Interviewer: What surface of the target does this nanobody cover?

Designer: The target is a nucleotidyltransferase domain-containing protein from Hyphomicrobiales. The nanobody spans helices, strands and loops, where acidic side chains lie beside aromatic and aliphatic ones. Every structure and binding change here is computed, not measured.

Interviewer: The target sequence is: MSASKASTADLYAPPDDVAVNQAIEEYARAVREVYGPRVKGVYLFGSRARGDHTPASDADIAVVLDDGNWRNWTEIKRLTDIAYDLLVETGADVEAWPVRVSEWKDPACHQNPDLVRRMQRDQRPVGSQDG

The starting nanobody is: QVQLQESGGGLVQAGGSLRLSCAASGRTEDLKMTAWFRQTPGKEREFVAAIRLRDDQTLYADSVKGRLTISRGNAKNTVSLQMNVLKPDDTAVYYCAARDRYSRRGDLYWGQGTQVTVSS

Predicted starting complex, target first:
Amino acid sequence: MSASKASTADLYAPPDDVAVNQAIEEYARAVREVYGPRVKGVYLFGSRARGDHTPASDADIAVVLDDGNWRNWTEIKRLTDIAYDLLVETGADVEAWPVRVSEWKDPACHQNPDLVRRMQRDQRPVGSQDG
Amino acid sequence: QVQLQESGGGLVQAGGSLRLSCAASGRTEDLKMTAWFRQTPGKEREFVAAIRLRDDQTLYADSVKGRLTISRGNAKNTVSLQMNVLKPDDTAVYYCAARDRYSRRGDLYWGQGTQVTVSS
């Protein structure tokens, strides 16, 4: 219990699944507000989508955007900025990945096809769908 | 604290190759991601590539897709950037950056930078 125990003063208890699920839904709404019709889908993937997560697991989110002249890091920063308020408010750690819709539809075109295939295998739509 | 040290920069002809290395020291057990950025004078630092240390998932800027490869290095706590088919537009100071699990994504540790110069 001693030195191997995490200090309760230094660690915050991770949010429960209800709180994380609420944060994920709010995240999806905020992403759709910021990006508008460019958003083609928002999907939870990874351990939380499969249900084999731990309380400390990240919430992995795929944000499928229309094709266009956008840069991966620019969108990661923007998606991270959206997630920051949720991290502060809830403790939920959302990790978002932008994916072009053409590469979502054909993972072999993506720079990391196995990642996209795992996203699709695990995927659970979150938030309101676009029209 | 985490310290990052880049190496491998230099002068190379267009079409040539370089391998950059980034060695992390200090409290490295909490690192989540290591990335490379580059900067030309008068411009903001530009993202090049990142690797997530949990599972080696990679992300590349479109401008370098297919030419640059980020990977774990041979030495412990080392990340490499293999740079092939270099173009004059790749000339820049290349910075290693890292994020730990307790930092906001905008709060990166930065190395000192290494100059890469690609001549025509």

Numbering is sequential along each chain, with no antibody scheme. Substitutions are always in the binder, and each variant is made from and compared with the best design so far, the reference. What about p.Arg54Asn with p.Gln57Trp, in CDR2?

Designer: Arg54 forms salt bridges with target Asp58 and Asp60, while Gln57 hydrogen-bonds to target Asn112 and touches Leu115. Predicted binding is about the same, so the reference stays. In a shifted pose, Asn54 hydrogen-bonds to target Asp58 and Trp57 meets target Trp97 and Leu115. Added packing may offset the lost charge pairing.

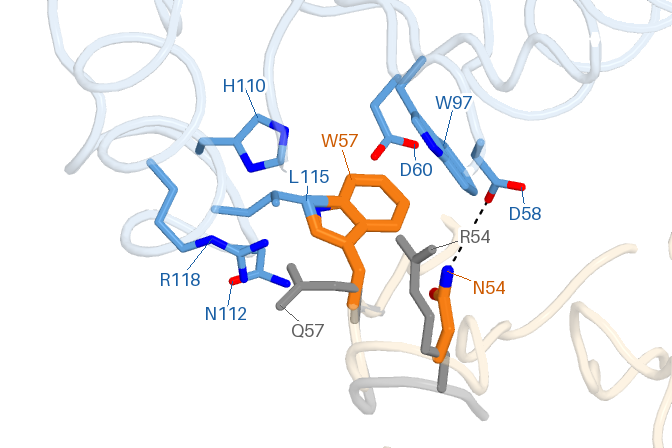
p.Arg54Asn and p.Gln57Trp near target Asp58, Asp60, Trp97 and Leu115, with old side chains gray, new ones orange and target residues blue. Throughout, dashed lines are the polar contacts of just the one model drawn; the text follows the consensus of the predictions, so the two can differ.

Interviewer: What does p.Arg105Asn do in CDR3?

Designer: Arg105 hydrogen-bonds to target Thr80 and pairs with Glu95. The substitution is predicted to boost binding and becomes the reference. Asn105 rests against target Asp81, with a backbone hydrogen bond. The shorter side chain may seat the loop better on this helix.

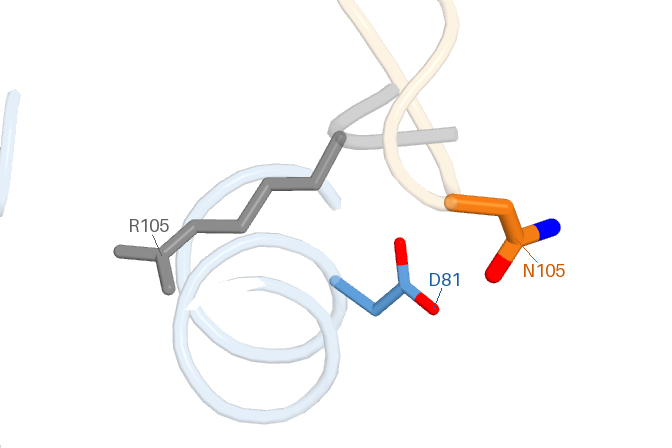
p.Arg105Asn by target Asp81, with the old binder overlaid on the new pose.

Interviewer: And p.Arg54Ile, p.Arg99Lys and p.Arg104Tyr together?

Designer: These arginines pair with target acids: Arg54 with Asp58 and Asp60, Arg99 with Glu95, and Arg104 with Asp85. Predicted binding is much weaker. No reliable pose emerges; losing charge opposite the acids may contribute, but no single substitution can be blamed.

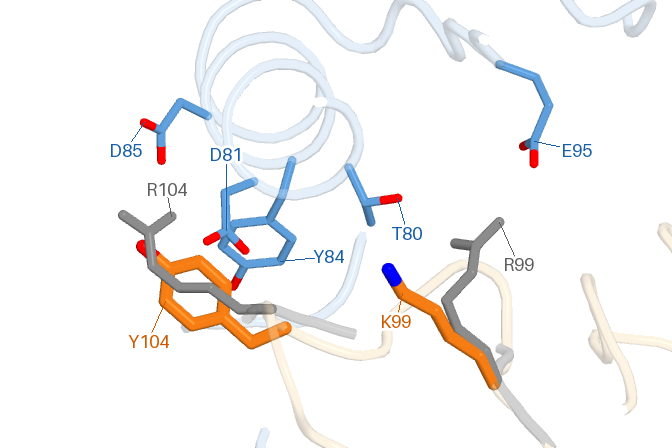
p.Arg99Lys and p.Arg104Tyr on the earlier pose, near target Tyr84, Asp85 and Glu95.

Interviewer: How about p.Arg52Lys with p.Tyr102Arg?

Designer: Arg52 pairs with target Asp60 and lies against Glu95 and Trp97; Tyr102 grazes target Tyr84. The calculation disfavors the pair. Lys52 keeps the packing but loses the salt bridge, while Arg102 reaches target Leu11 and makes a backbone hydrogen bond with Tyr84. Lysine may lack the reach of arginine's broad guanidinium group.

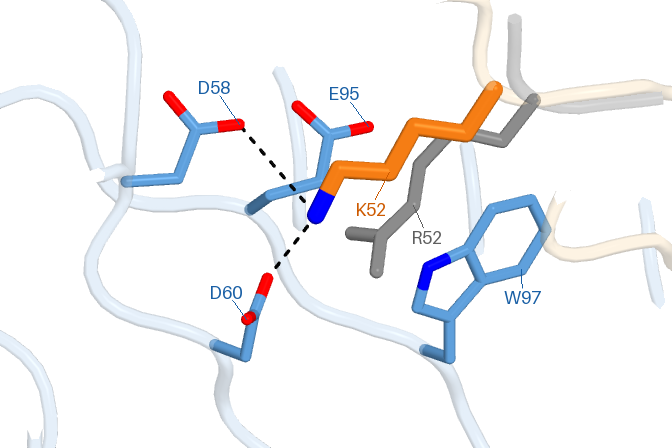
p.Arg52Lys among target Asp60, Glu95 and Trp97.

Interviewer: What happens with p.Leu59Phe?

Designer: Leu59, in CDR2, nestles against target Asn72, Ile76 and Trp97. The substitution is predicted to diminish binding greatly. The complex cannot be placed with confidence, perhaps because a rigid ring is too bulky for this space.

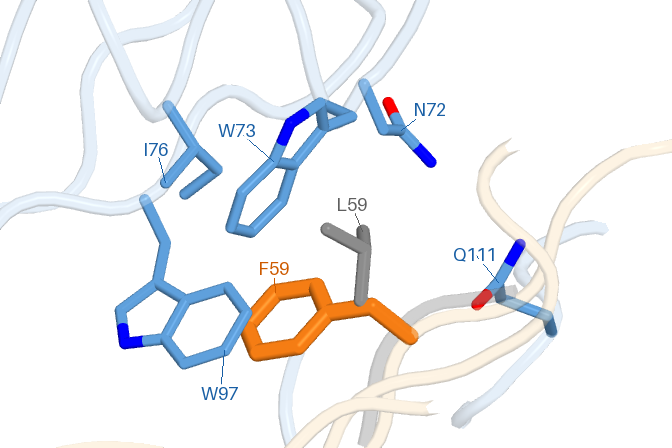
p.Leu59Phe on the earlier pose, near target Asn72, Ile76 and Trp97.

Interviewer: And p.Arg101Phe?

Designer: Arg101, in CDR3, forms a salt bridge with target Asp93. Phenylalanine is strongly disfavored by the calculation. The pose is uncertain, but a nonpolar ring cannot replace that charge pair, which is a plausible cause.

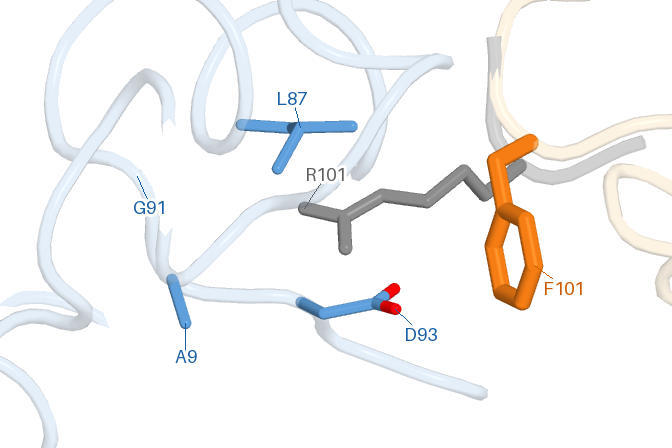
p.Arg101Phe near target Leu87 and Asp93.

Interviewer: What about p.Lys32Ile, p.Thr58Glu and p.Tyr102Asp?

Designer: Lys32, in CDR1, pairs with target Asp58, Asp93 and Glu95. Thr58 hydrogen-bonds to target Asn112, and Tyr102 just brushes target Tyr84. Predicted binding is far weaker, with no dependable pose. Removing a positive charge while adding negative ones probably suits this acidic surface poorly.

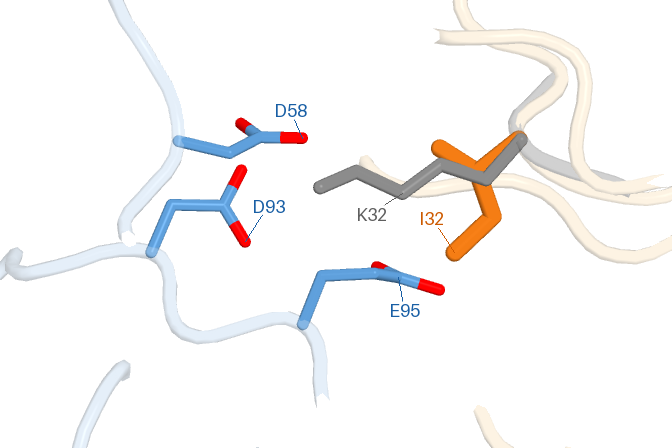
p.Lys32Ile on the earlier pose, facing target Asp58, Asp93 and Glu95.

Interviewer: How do p.Leu59Ile, p.Arg101Tyr and p.Leu108Pro fare?

Designer: Leu59 contacts target Asn72, Ile76 and Trp97, Arg101 pairs with target Asp93, and Leu108 leans on target Trp73. The combination is predicted to diminish binding sharply. Its pose is unresolved. Losing Arg101 could be enough, judging from the phenylalanine variant, though proline may also distort CDR3.

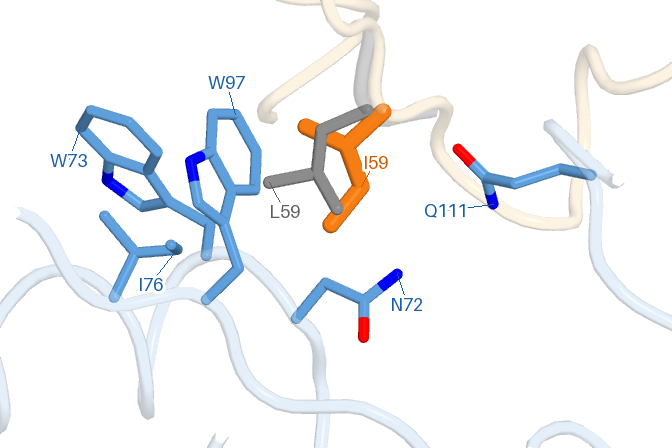
p.Leu59Ile on the earlier pose, near target Asn72, Ile76 and Trp97.

Interviewer: And p.Arg54Tyr, p.Arg104Met and p.Asn105Gln?

Designer: Arg54 pairs with target Asp58 and Asp60, Arg104 touches target Tyr84 and pairs with Asp85, and Asn105 sits against target Asp81. The calculation strongly disfavors this variant and finds no trustworthy pose. Removing both arginines may cost too much electrostatic attraction, though the effects cannot be separated.

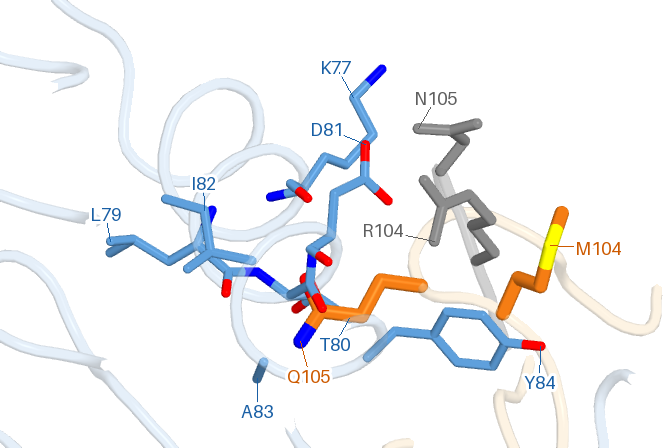
p.Arg104Met and p.Asn105Gln on the earlier pose, by target Asp81 and Tyr84.

Interviewer: What of p.Thr58Asp with p.Arg101His?

Designer: Thr58 hydrogen-bonds to target Asn112, and Arg101 pairs with target Asp93. Predicted binding is much weaker, and the placement is uncertain. Histidine is shorter and mostly neutral, so it probably cannot stand in for arginine; the added aspartate may contribute too.

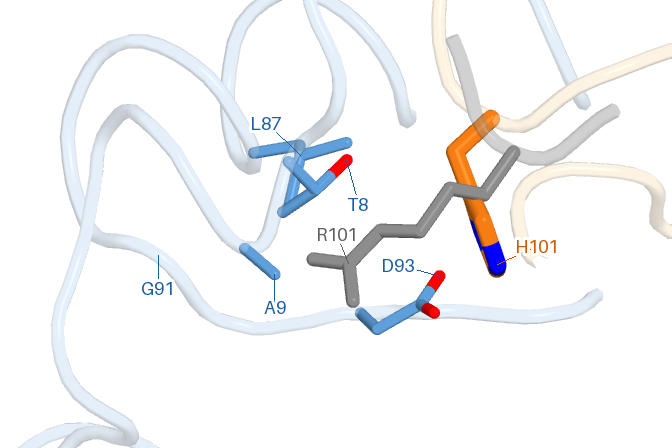
p.Arg101His near target Leu87 and Asp93.

Interviewer: What about p.Arg54Glu, p.Leu59Ile and p.Arg99Pro?

Designer: Arg54 pairs with target Asp58 and Asp60, Leu59 touches target Asn72, Ile76 and Trp97, and Arg99 contacts target Thr80 and Glu95. Together they are predicted to diminish binding greatly. Ile59 keeps leucine's contacts and Pro99 meets target Trp73, but Glu54 lands close to target Asp58. Repulsion between those acids is a likely contributor.

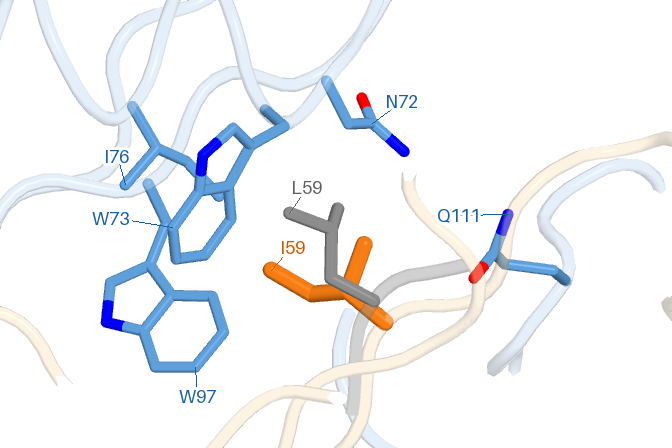
p.Leu59Ile beside target Asn72, Ile76 and Trp97.

Interviewer: And p.Met33Phe in CDR1?

Designer: Met33 lies against target Trp73. Predicted binding is essentially unchanged, and the reference stays. Phe33 contacts target Trp97 instead, apparently trading one hydrophobic contact for a comparable one.

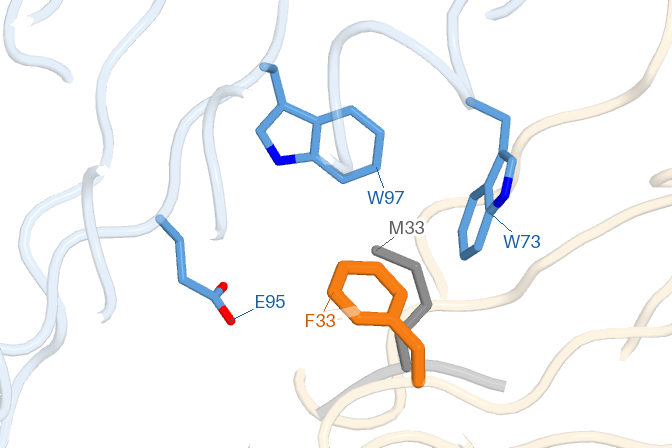
p.Met33Phe near target Trp73 and Trp97.

Interviewer: How about p.Gln57Thr, p.Arg99Ile and p.Leu108Glu?

Designer: Gln57 touches target Trp97 and Leu115, Arg99 touches target Thr80 and pairs with Glu95, and Leu108 rests on target Trp73. Predicted binding is much stronger, making this the reference. The pose shifts, and Thr57 keeps glutamine's contacts. Ile99 packs against target Trp73 and Lys77, while Glu108 hydrogen-bonds to that tryptophan and pairs with that lysine. Binder Lys32 gives up its salt bridges for a hydrogen bond to target Thr80. A closer match to the helix's nonpolar surface and positive charge may explain the gain, but the credit belongs to the set.

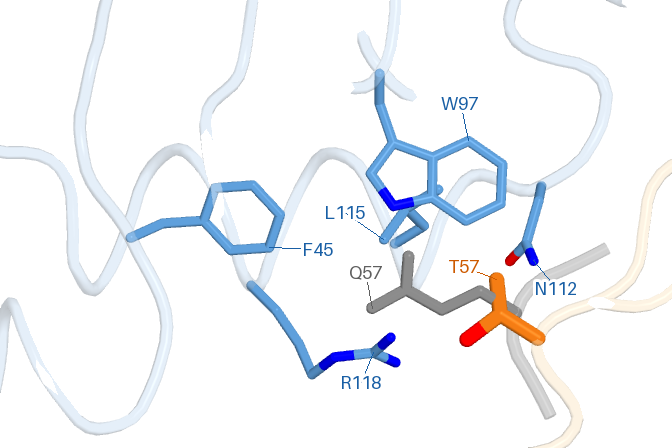
p.Gln57Thr beside target Trp97 and Leu115.

Interviewer: What do p.Arg52Lys, p.Thr57Lys and p.Arg104Pro do?

Designer: Arg52 pairs with target Asp60 and Glu95, Thr57 touches target Trp97 and Leu115, and Arg104 contacts target Asp81 and Tyr84. This variant is heavily disfavored by the calculation, with no convincing pose. Lysine may again be a poor replacement at 52, but a charge beside hydrophobic residues or a proline in CDR3 could also matter.

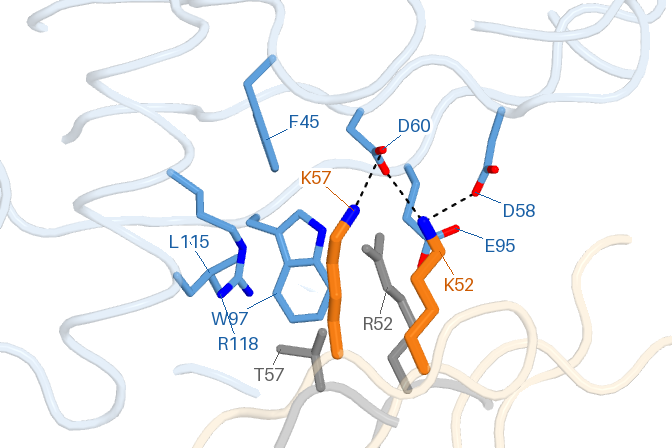
p.Arg52Lys and p.Thr57Lys near target Asp60, Glu95, Trp97 and Leu115.

Interviewer: And p.Ile99Met with p.Arg104Val?

Designer: Ile99 contacts target Trp73 and Lys77; Arg104 pairs with target Asp81 and lies against Tyr84. The calculation has no clear preference, so the reference stays. Met99 keeps its predecessor's contacts and adds target Ile76, while Val104 retains only Tyr84. The charge at 104 seems dispensable here, perhaps because binder Arg101 gains a salt bridge with target Glu95.

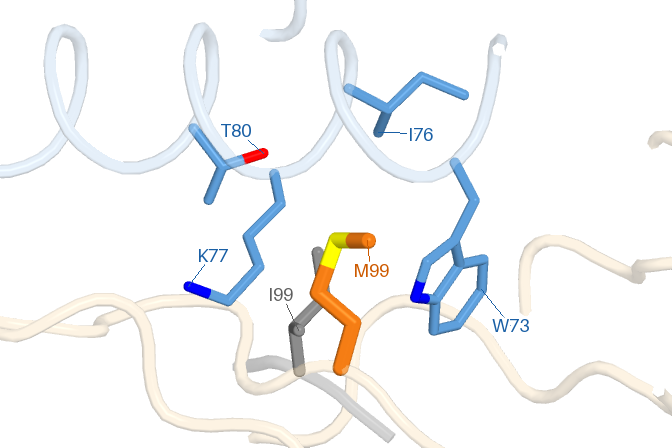
p.Ile99Met among target Trp73, Ile76 and Lys77.

Interviewer: What about p.Lys32Arg with p.Gly106Ala?

Designer: Lys32 hydrogen-bonds to target Thr80, and Gly106 scarcely reaches target Lys77. The pair is predicted to boost binding and becomes the reference. Arg32 forms salt bridges with target Asp93 and Glu95, and the methyl of Ala106 offers packing against target Lys77. The binder's framework also gains hydrogen bonds to the target backbone at His110 and Gln111. Either substitution, or both, could be responsible.

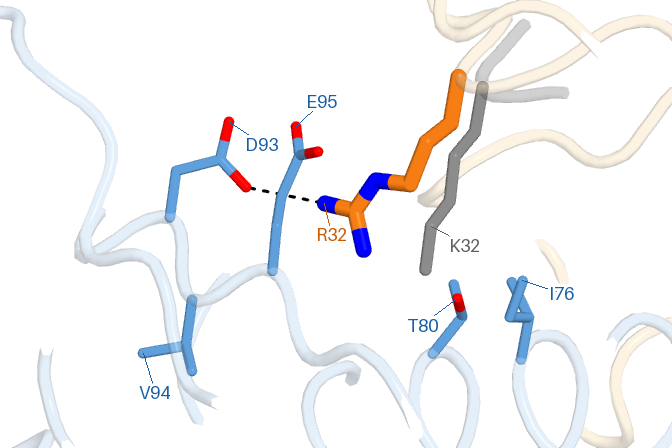
p.Lys32Arg near target Thr80, Asp93 and Glu95.

Interviewer: And p.Arg32Lys, p.Arg52Ile and p.Ser103Gly?

Designer: Arg32 pairs with target Asp93 and Glu95, Arg52 pairs with target Asp60 and Glu95 while touching Trp97, and Ser103 skims target Asp81 and Tyr84. Predicted binding is far weaker. Lys32 keeps target Glu95 but loses Asp93, Ile52 retains only target Trp97, and Gly103 makes little contact. Binder Arg54 also trades target Asp60 for Asp93. Leaving Asp60 without these partners probably contributes.

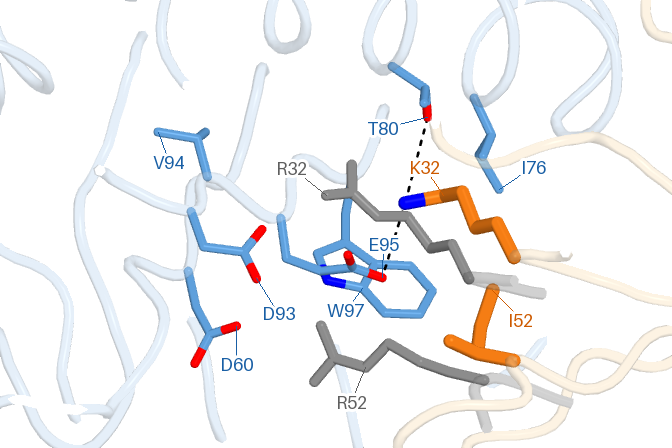
p.Arg32Lys and p.Arg52Ile near target Asp60, Asp93, Glu95 and Trp97.

Interviewer: Which design comes out best overall?

Designer: The one carrying p.Lys32Arg, p.Gln57Thr, p.Arg99Ile, p.Arg105Asn, p.Gly106Ala and p.Leu108Glu. Its predicted binding is much stronger than the starting nanobody's, and its interface is modelled with confidence.

Its sequence is: QVQLQESGGGLVQAGGSLRLSCAASGRTEDLRMTAWFRQTPGKEREFVAAIRLRDDTTLYADSVKGRLTISRGNAKNTVSLQMNVLKPDDTAVYYCAAIDRYSRNADEYWGQGTQVTVSS

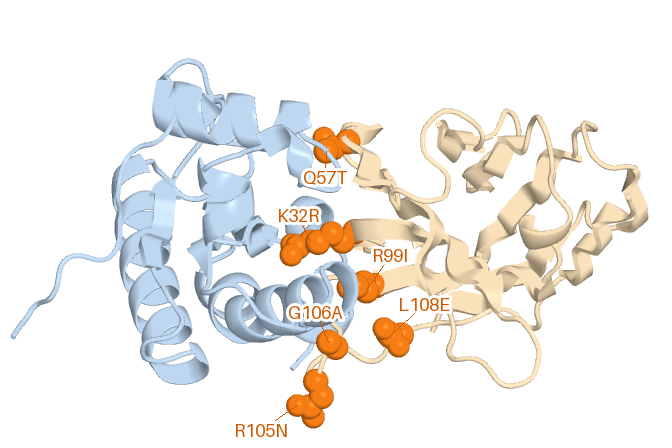
The whole final complex, with the target pale blue, the binder pale orange and side chains that differ from the start as orange spheres.

Interviewer: So what does this target want from a binder?

Designer: The predictions favor arginines at binder positions 32, 52, 54 and 101, facing the target's acidic patch of Asp58, Asp60, Asp93 and Glu95. The evidence is most direct at 101. Every variant replacing Arg52 also fares worse, though always with other substitutions present.

Around target Trp73, Ile76, Lys77 and Trp97, they favor nonpolar side chains: methionine or phenylalanine at binder position 33, leucine at 59, isoleucine or methionine at 99, and alanine at 106. Binder Asn105 suits the helix at target Asp81, and binder Glu108 has a complementary partner in target Lys77. Binder Thr57 covers target Trp97 and Leu115, while the framework engages the target loop at Gln111.

The predictions argue against phenylalanine at binder position 59, rings at 101 and, less directly, an acid at 54. Variants with acids at binder position 58 or new CDR3 prolines also fare poorly, although those substitutions never appear alone. Positive charge is favored where it meets the acidic patch, but the neighboring helix can be better served by shorter side chains that fit its surface.